Engineer: The target is a Roadblock/LAMTOR2 domain-containing protein from Candidatus Lokiarchaeota archaeon.

Target sequence: MRDRLISHSQVSYFLNKVIQNFPNFAAGVVADKNGFPLASKITHNFPYREQDLALEAIADERNFIPSSQYVKVKRSLNQNGTIKLLLILHKPNQYVNGFKKLKNIIRRQILF

Starting antibody Fv, each chain numbered sequentially: VH: QVQLQESGAELVRPGASVKLSCKASGYTLDISYYNWVKQRPGQGLEWIGNIRQYNGKTNYNQKFKDKATLTVDKSSNTAYIQLSSPTSEDSAVYYCTRSTYADEYWGQGTTLTVSA VL: DIQLTQSPALMSASPGEKVTMTCSASSSVRFIYWYQQKPRSSPKPWIYLINKLDSGVPARFSGSGSGTSYSLTISSMEAEDAATYYCQQFNNSRWTFGGGTKLELK

Predicted structure:
């Protein structure tokens, strides 16, 4: 499979698009296979750091960011799974149609 | 594939500023970091710092913050490390690395010798 | 800052022997990475995310651990495995290396 070129502006545009559609957005990160943060957007009062989000994004199981307070959405952004997305939304989530829209935004985003 | 071309071996006198380079070729991605790693003969690896390609933002190991200055030239895809006031303790192999979304590349290393 | 202490600093193994080396962190870390370095060569990424083998790494290698205690294991020593192995972690994009374990062929 051919990898596409990726830029910081493309990743930032994607994250901004998610933010524009989800007012309960808390944080988002795009990370590489090692958990290195490629880009992030973190709201002012969110208590976890970019690095913690990047490592959470690549984790196979839930770890240190509690699901009791947040909705976590993890997705791979490329075919070989080396680019990981983690989105964190505040609970309760009152945007059921927003989740369908979020899935569509993620599904249509082919960065690679 | 990304290839890293590092500057050649350097022999310098104490106090003479030195600047080592690390040029990335192949596909270039601005979302990556360069890391610089020092290794004295017979010693382990010491992380010096990193620099983000797209905005030049740096993080330094506190041990090296007054010794090393990292820069990047986006137009030439080249990262630099400048060592101030070199002493014999700065004699080492200096590796650059470039971390991308899929891979981590290491240069072959540049040997710096600071003669007394 | 998190410090990584590798043990032992130097060890030997005969072909076919099981080899285990350790990496201890001064406080809990989520992931450990391993590098292999041979003389006059740059380090090579070897194991990432605790237990995932980098491309080209033989299946006899494995990684394990959690919290502050991590290990690299070679199930059956081969001559080509003689090298120095470094553990590494990063936090806030800042790297830390262990001091290394030099593995020699006996």
């Amino acid at each position: 499979m051919r990898d596409r070129l990726i830029s910081h502006s493309q990743v930032s545009y994607f994250l901004n698009k998610v933010i524009q559609n989800f007012p309960n957005f808390a944080a988002g990160v795009v990370a590489d296979k090692n958990g290195f943060p490629l880009a992030s957007k973190i709201t002012h009062n969110f208590p976890y750091r970019e690095q913690d989000l990047a490592l959470e994004a690549i984790a196979d199981e839930r770890n240190f960011i509690p699901s009791s307070q947040y909705v976590k959405v993890k997705r791979s952004l490329n075919q070989n799974g080396t680019i990981k997305l983690l989105l964190i939304l505040h609970k309760p989530n009152q945007y059921v149609n927003g989740f369908k829209k979020l899935k569509n935004i993620i599904r249509r985003q082919i960065l690679f | 594939q990304v290839q890293l071309q590092e500057s050649g071996a350097e022999l310098v006198r104490p106090g003479a500023s030195v600047k080592l380079s690390c040029k990335a070729s192949g596909y270039t991605l601005d979302i990556s970091y360069y890391n610089w790693v020092k290794q004295r003969p017979g010693q382990g690896l010491e992380w010096i710092g990193n620099i983000r390609q797209y905005n030049g933002k740096t993080n330094y190991n506190q041990k090296f913050k007054d010794k090393a200055t990292l820069t990047v030239d986006k137009s030439s895809n080249t990262a630099y490390i400048q060592l101030s006031s070199p002493t014999s303790e700065d004699s080492a192999v200096y590796y650059c690395t470039r971390s991308t979304y899929a891979d981590e590349y290491w240069g072959q290393g540049t040997t710096l010798t600071v003669s007394a | 800052d998190i410090q990584l202490t590798q043990s032992p600093a130097l060890m030997s193994a005969s072909p076919g022997e099981k080899v285990t080396m350790t990496c201890s962190a001064s406080s809990s870390v989520r992931f450990i990475y391993w590098y292999q370095q041979k003389p006059r060569s740059s380090p090579k990424p070897w194991i990432y995310l605790i237990n995932k083998l980098d491309s080209g790494v033989p299946a006899r290698f494995s990684g394990s651990g959690s919290g502050t205690s991590y290990s690299l294991t070679i199930s059956s020593m081969e001559a080509e495995d003689a090298a120095t192995y470094y553990c590494q972690q990063f936090n806030n994009s800042r790297w830390t290396f262990g001091g290394g374990t030099k593995l020699e062929l006996k």

Analyst: Nothing here is made or measured; all structures and binding effects are predictions.

Engineer: Do the heavy-chain swaps H:Y27L and H:L29V loosen the hold on the target?

Analyst: Yes, the predicted hold is far weaker. H:Tyr27 originally rests against target Leu5, and H:Leu29 against Leu5 and Ile6. The mutant cannot be placed reliably, so contacts offer no explanation.

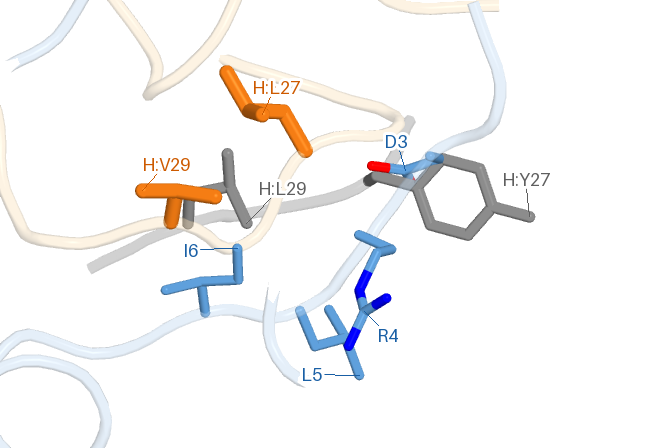
H:Y27L and H:L29V near target Leu5 and Ile6, with old side chains gray, new ones orange and target residues blue. The close-ups each come from a single predicted structure, whose polar contacts are dashed; some don't hold up in repeat predictions, and the text doesn't count them.

Engineer: Is H:Y101K with light-chain L:Y33L a weaker or stronger partner?

Analyst: Weaker, as modelled. H:Tyr101 in CDR-H3 covers target Ile6, Leu38, Ile83 and Phe112, while L:Tyr33 hydrogen-bonds to the backbone of target Asn34. The new pose is uncertain, but lysine may suit that oily patch poorly, and leucine's side chain cannot hydrogen-bond.

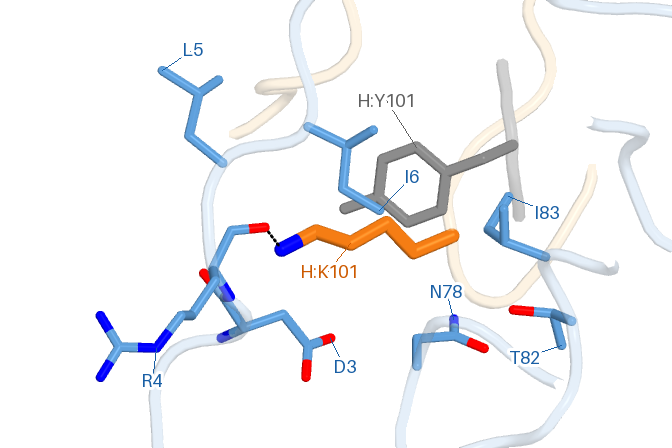
H:Y101K near target Ile6 and Ile83.

Engineer: I only have budget for improved binding. Does H:L29T with H:S99N qualify?

Analyst: It qualifies; predicted binding goes up. H:Thr29 trades leucine's packing for a hydrogen bond to the backbone of target Ile6, and H:Asn99 grazes target Phe36, where serine had no lasting contact. The pose also shifts, so neither swap earns sole credit. This becomes the current lead.

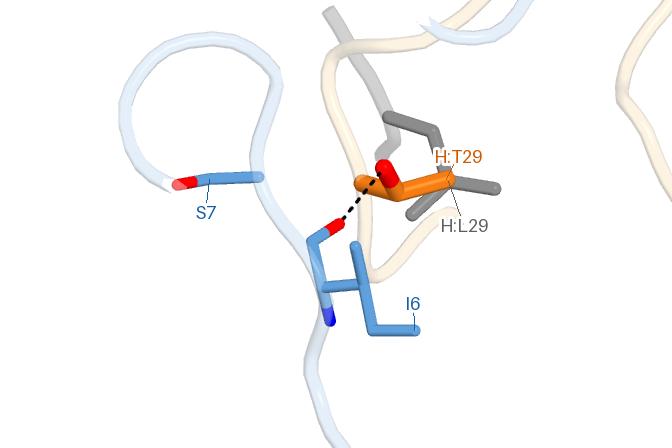
H:L29T near target Ile6 and Ser7, with the old binder overlaid on the new pose.

Engineer: Does H:Y101L with L:F90L reduce the hold?

Analyst: No, the computed hold becomes firmer. The binder shifts again, and H:101 moves from target Asp32, Phe36 and Leu38 to Ile83 and Phe112, natural company for leucine. L:90 in CDR-L3 leaves target Gln51 and Leu55 for Asn34, and L:Tyr33 gains a bond to the target's Lys33 backbone. Both swaps join the current lead.

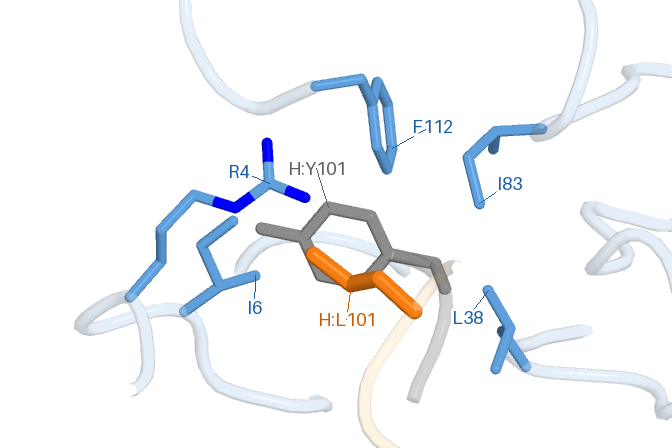
H:Y101L near target Ile83 and Phe112, with the old binder overlaid on the new pose.

Engineer: Is H:R52K with H:L101Y weaker or stronger?

Analyst: Much weaker, the prediction suggests. Lysine in CDR-H2 keeps the salt bridge to target Glu50 but loses arginine's contact with Phe36 and its hydrogen bonds to the Pro37 and Leu38 backbone. H:Tyr101 touches target Leu38 and Ile83 but misses Phe112. Either could contribute.

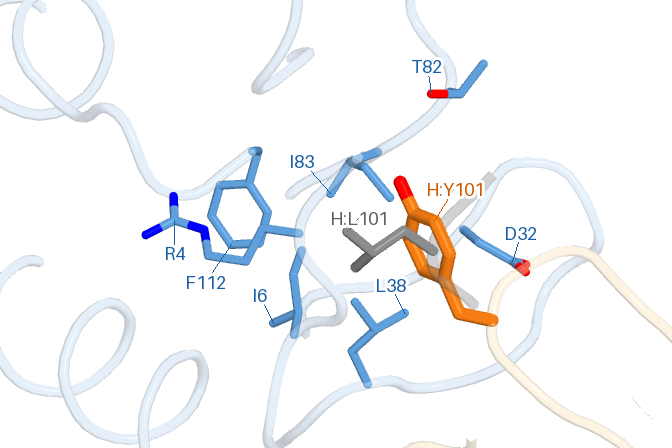
H:L101Y near target Leu38, Ile83 and Phe112.

Engineer: Does H:Y27V with H:I31V earn a place in the budget?

Analyst: It doesn't; predicted binding is flat. H:Tyr27 now only skims the target's N-terminus, and valine has no lasting contact there. H:Val31 loses target Val11 but keeps Ser7, His8 and Leu38, apparently enough.

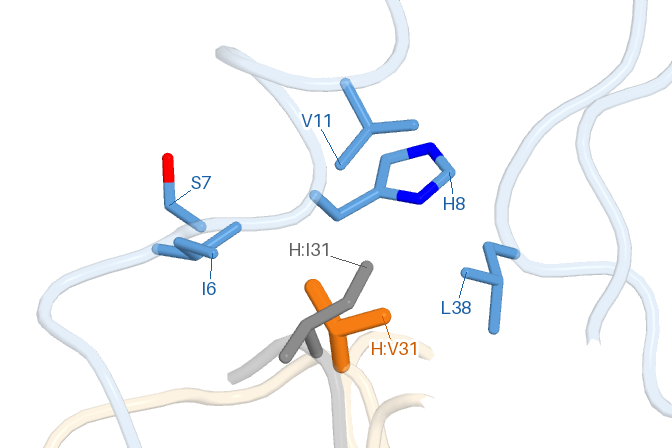
H:I31V near target Ser7, His8, Val11 and Leu38.

Engineer: Do H:I31N and L:L49Y weaken the grip?

Analyst: Yes, the modelled grip is reduced. H:Asn31 loses target Val11 and bonds to the Leu38 backbone, while H:Arg52 loses its own bond there, perhaps through competition. L:Tyr49 keeps target Ile58 and adds Lys33, but H:Leu101 slips off target Phe112.

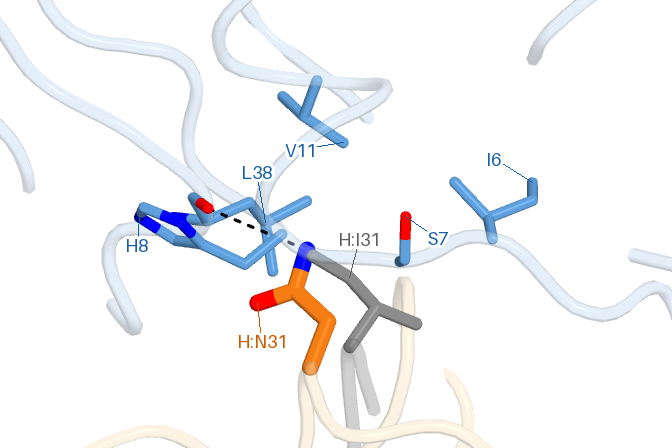
H:I31N near target His8, Val11 and Leu38.

Engineer: Which way does H:T29L with H:R52K go?

Analyst: Toward a far weaker partner, by prediction. H:Leu29 exchanges the backbone bond for packing on target Leu5 and Ile6. H:Lys52 again keeps target Glu50 without bonding to Pro37 or Leu38. Arginine's branched tip probably serves several partners as lysine cannot, though lysine never appears alone.

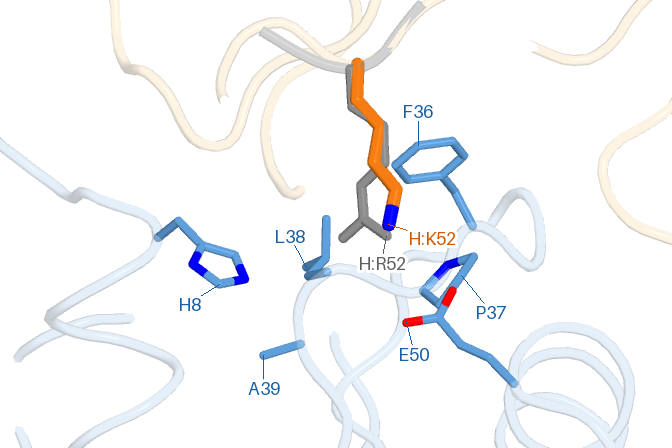
H:R52K near target Pro37, Leu38 and Glu50.

Engineer: Does H:D30N with L:Y33L qualify as an improvement?

Analyst: It doesn't; computed binding drops sharply. H:Asn30 keeps aspartate's contacts with target Ser7 and the His8 backbone. L:Leu33 loses the bond to the target's Lys33 backbone and only brushes Asn34. That points toward the tyrosine, although the lost charge at H:30 could matter too.

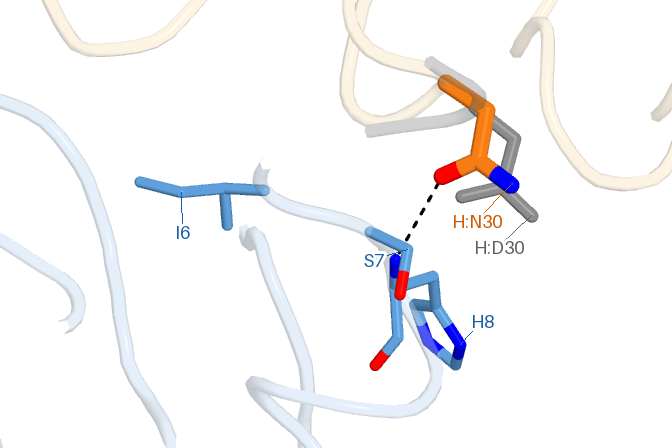
H:D30N near target Ser7 and His8.

Engineer: Is the hold reduced by H:T29D with H:T100S?

Analyst: No, the predicted hold is essentially unaffected. H:Asp29 leans on target Ile6 without threonine's hydrogen bond, so that bond seems dispensable. H:Ser100 gives up only a faint touch on target Asp3. The current lead stays.

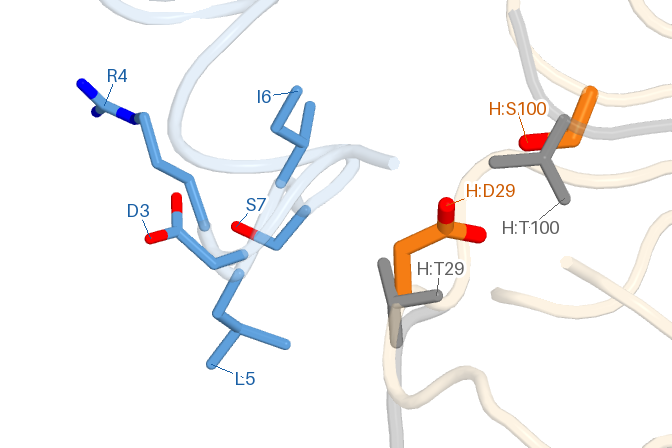
H:T29D and H:T100S near target Asp3 and Ile6.

Engineer: Is H:Y54N with L:N92I a weaker or stronger partner?

Analyst: Apparently neither, as modelled. H:Asn54 sits against target His8 as tyrosine does. L:Ile92 replaces glancing contacts around target Arg49 and Asp52 with packing on Gln51. Both positions seem to allow some latitude.

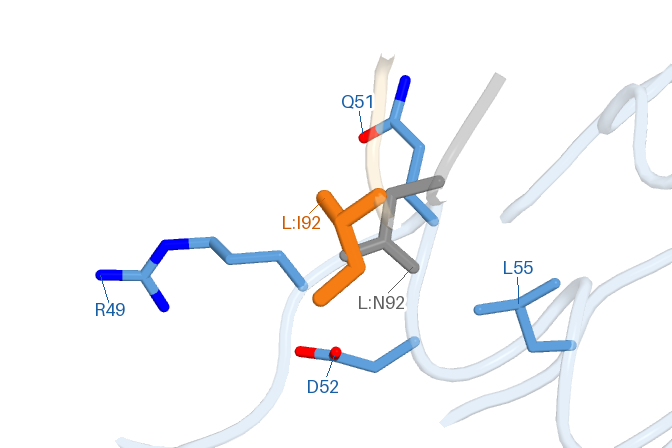
L:N92I near target Arg49, Gln51 and Asp52.

Engineer: Is H:Y27S with H:A102I worth funding?

Analyst: It isn't; predicted binding falls steeply. H:Ser27 makes no lasting contact, but neither does the tolerated valine. H:Ile102 meets target Arg4 instead of alanine's Thr82, and neighbouring H:Leu101 loses target Phe112. The added bulk may unseat CDR-H3.

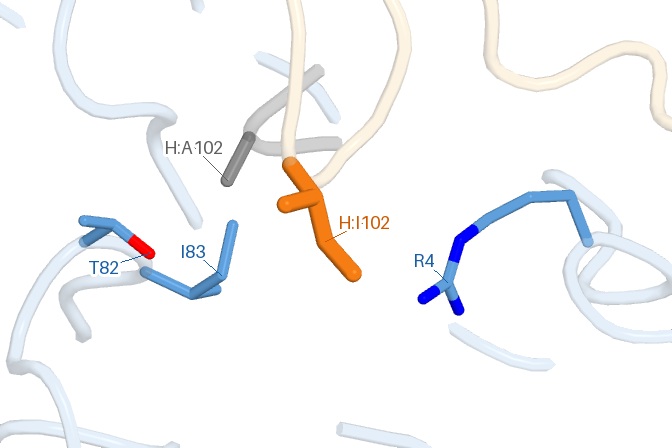
H:A102I near target Arg4 and Thr82.

Engineer: Do H:Y33E and H:N50G loosen the hold?

Analyst: Yes, the computed hold is reduced. H:Glu33 still touches target Phe36 but loses tyrosine's hydrogen bond to Asp32, whose negative charge may repel it. H:Gly50 drops a light touch on that phenylalanine. H:Arg52 and L:Tyr33 each lose a bond to the target backbone too.

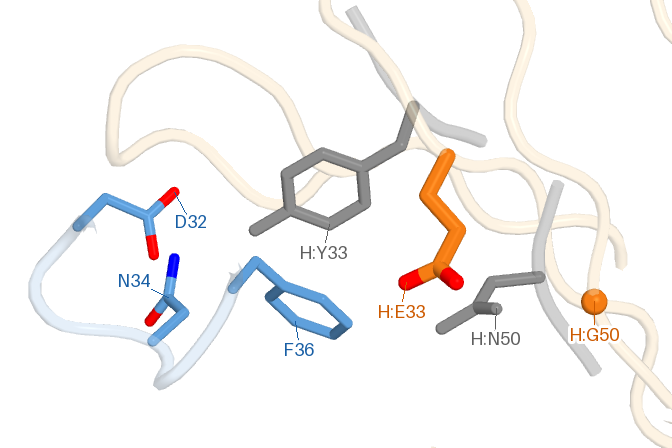
H:Y33E and H:N50G near target Asp32 and Phe36.

Engineer: Is H:E104T with L:S93G weaker or stronger?

Analyst: Stronger, the model indicates. H:Thr104 keeps glutamate's hydrogen bond to target Asn34. L:Gly93 gives up serine's contact with target Phe36, and its backbone bonds to Gln51. H:Asn99 gains bonds to target Asp32 and Asn34, and H:Ala102 settles against Asp32. Removing a negative charge may ease that approach, though the swaps aren't separated. The pair enters the current lead.

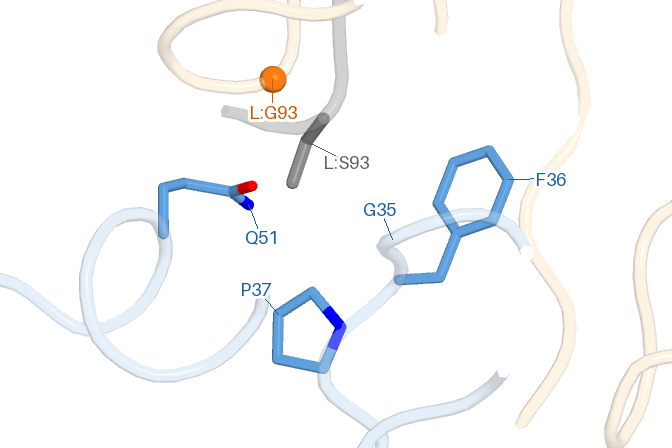
L:S93G near target Phe36 and Gln51.

Engineer: Does H:Y54E with L:I50S make the budget?

Analyst: It doesn't; expected binding is far lower. H:Glu54 still touches target His8 but loses the hydrogen bond tyrosine now makes there. L:Ser50 drops a marginal contact with target Arg62. H:Arg52 also loses its salt bridge to target Glu50. Since neutral asparagine is tolerated at H:54 in an earlier lead, the charge may be responsible.

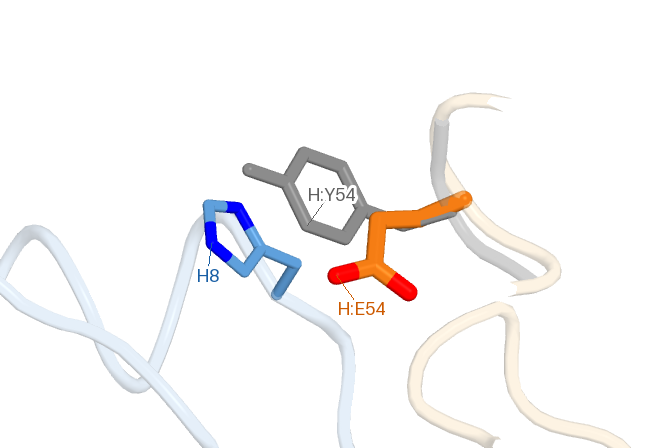
H:Y54E beside target His8.

Engineer: Do H:Y27F and H:T29I reduce the hold?

Analyst: Yes, the predicted hold is greatly reduced. H:Phe27 just brushes target Leu5, and H:Ile29 packs on Ile6 instead of hydrogen-bonding. Neighbouring backbone atoms pick up bonds to Ile6, but H:Tyr33, H:Arg52 and H:Asn99 each lose one to the target. A rearranged CDR-H1 may disturb the wider interface.

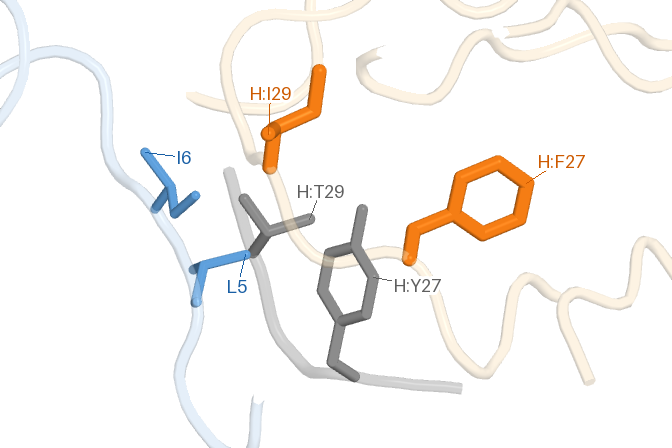
H:Y27F and H:T29I near target Leu5 and Ile6, with the old binder overlaid on the new pose.

Engineer: Which design comes out on top?

Analyst: The one carrying H:L29T, H:S99N, H:Y101L, H:E104T, L:F90L and L:S93G. Its predicted binding is far better than the start's, with a confidently modelled interface.

Final sequence: VH: QVQLQESGAELVRPGASVKLSCKASGYTTDISYYNWVKQRPGQGLEWIGNIRQYNGKTNYNQKFKDKATLTVDKSSNTAYIQLSSPTSEDSAVYYCTRNTLADTYWGQGTTLTVSA VL: DIQLTQSPALMSASPGEKVTMTCSASSSVRFIYWYQQKPRSSPKPWIYLINKLDSGVPARFSGSGSGTSYSLTISSMEAEDAATYYCQQLNNGRWTFGGGTKLELK

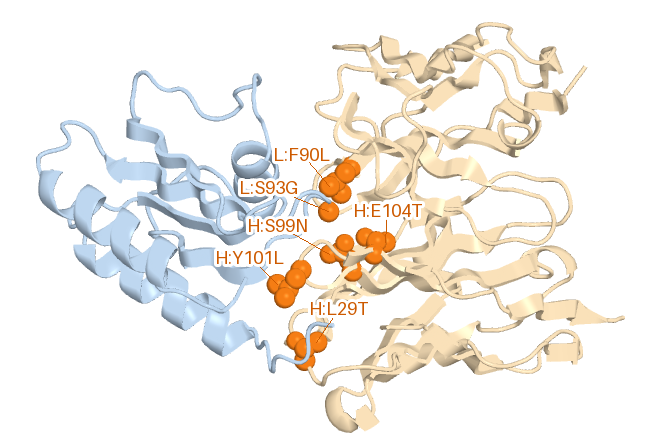
The whole final complex, with the target pale blue, the binder pale orange and changed side chains as orange spheres.

Engineer: What does this target want from a binder?

Analyst: The predictions favor hydrogen bonding along target Asp32 to Leu38, supplied by H:Tyr33, H:Arg52, H:Asn99, H:Thr104 and L:Tyr33, with the arginine also pairing with Glu50. They favor leucine at H:101 against target Ile6 and Phe112, a small H:102, and an aliphatic H:31 against Leu38. H:29 does best with a small polar side chain, and glycine at L:93 accompanies a backbone bond to target Gln51. L:Phe31, L:Leu49 and L:Leu90 cover the target helix at Leu55 and Ile58, while L:Lys52 and L:Asp54 pair with target Asp60 and Lys33.

They disfavor hydrophobic swaps at H:29, lysine at H:52 or H:101, glutamate at H:33 or H:54, bulk at H:102 and leucine at L:33. Every swap comes paired with another, so these single-position preferences remain inferences.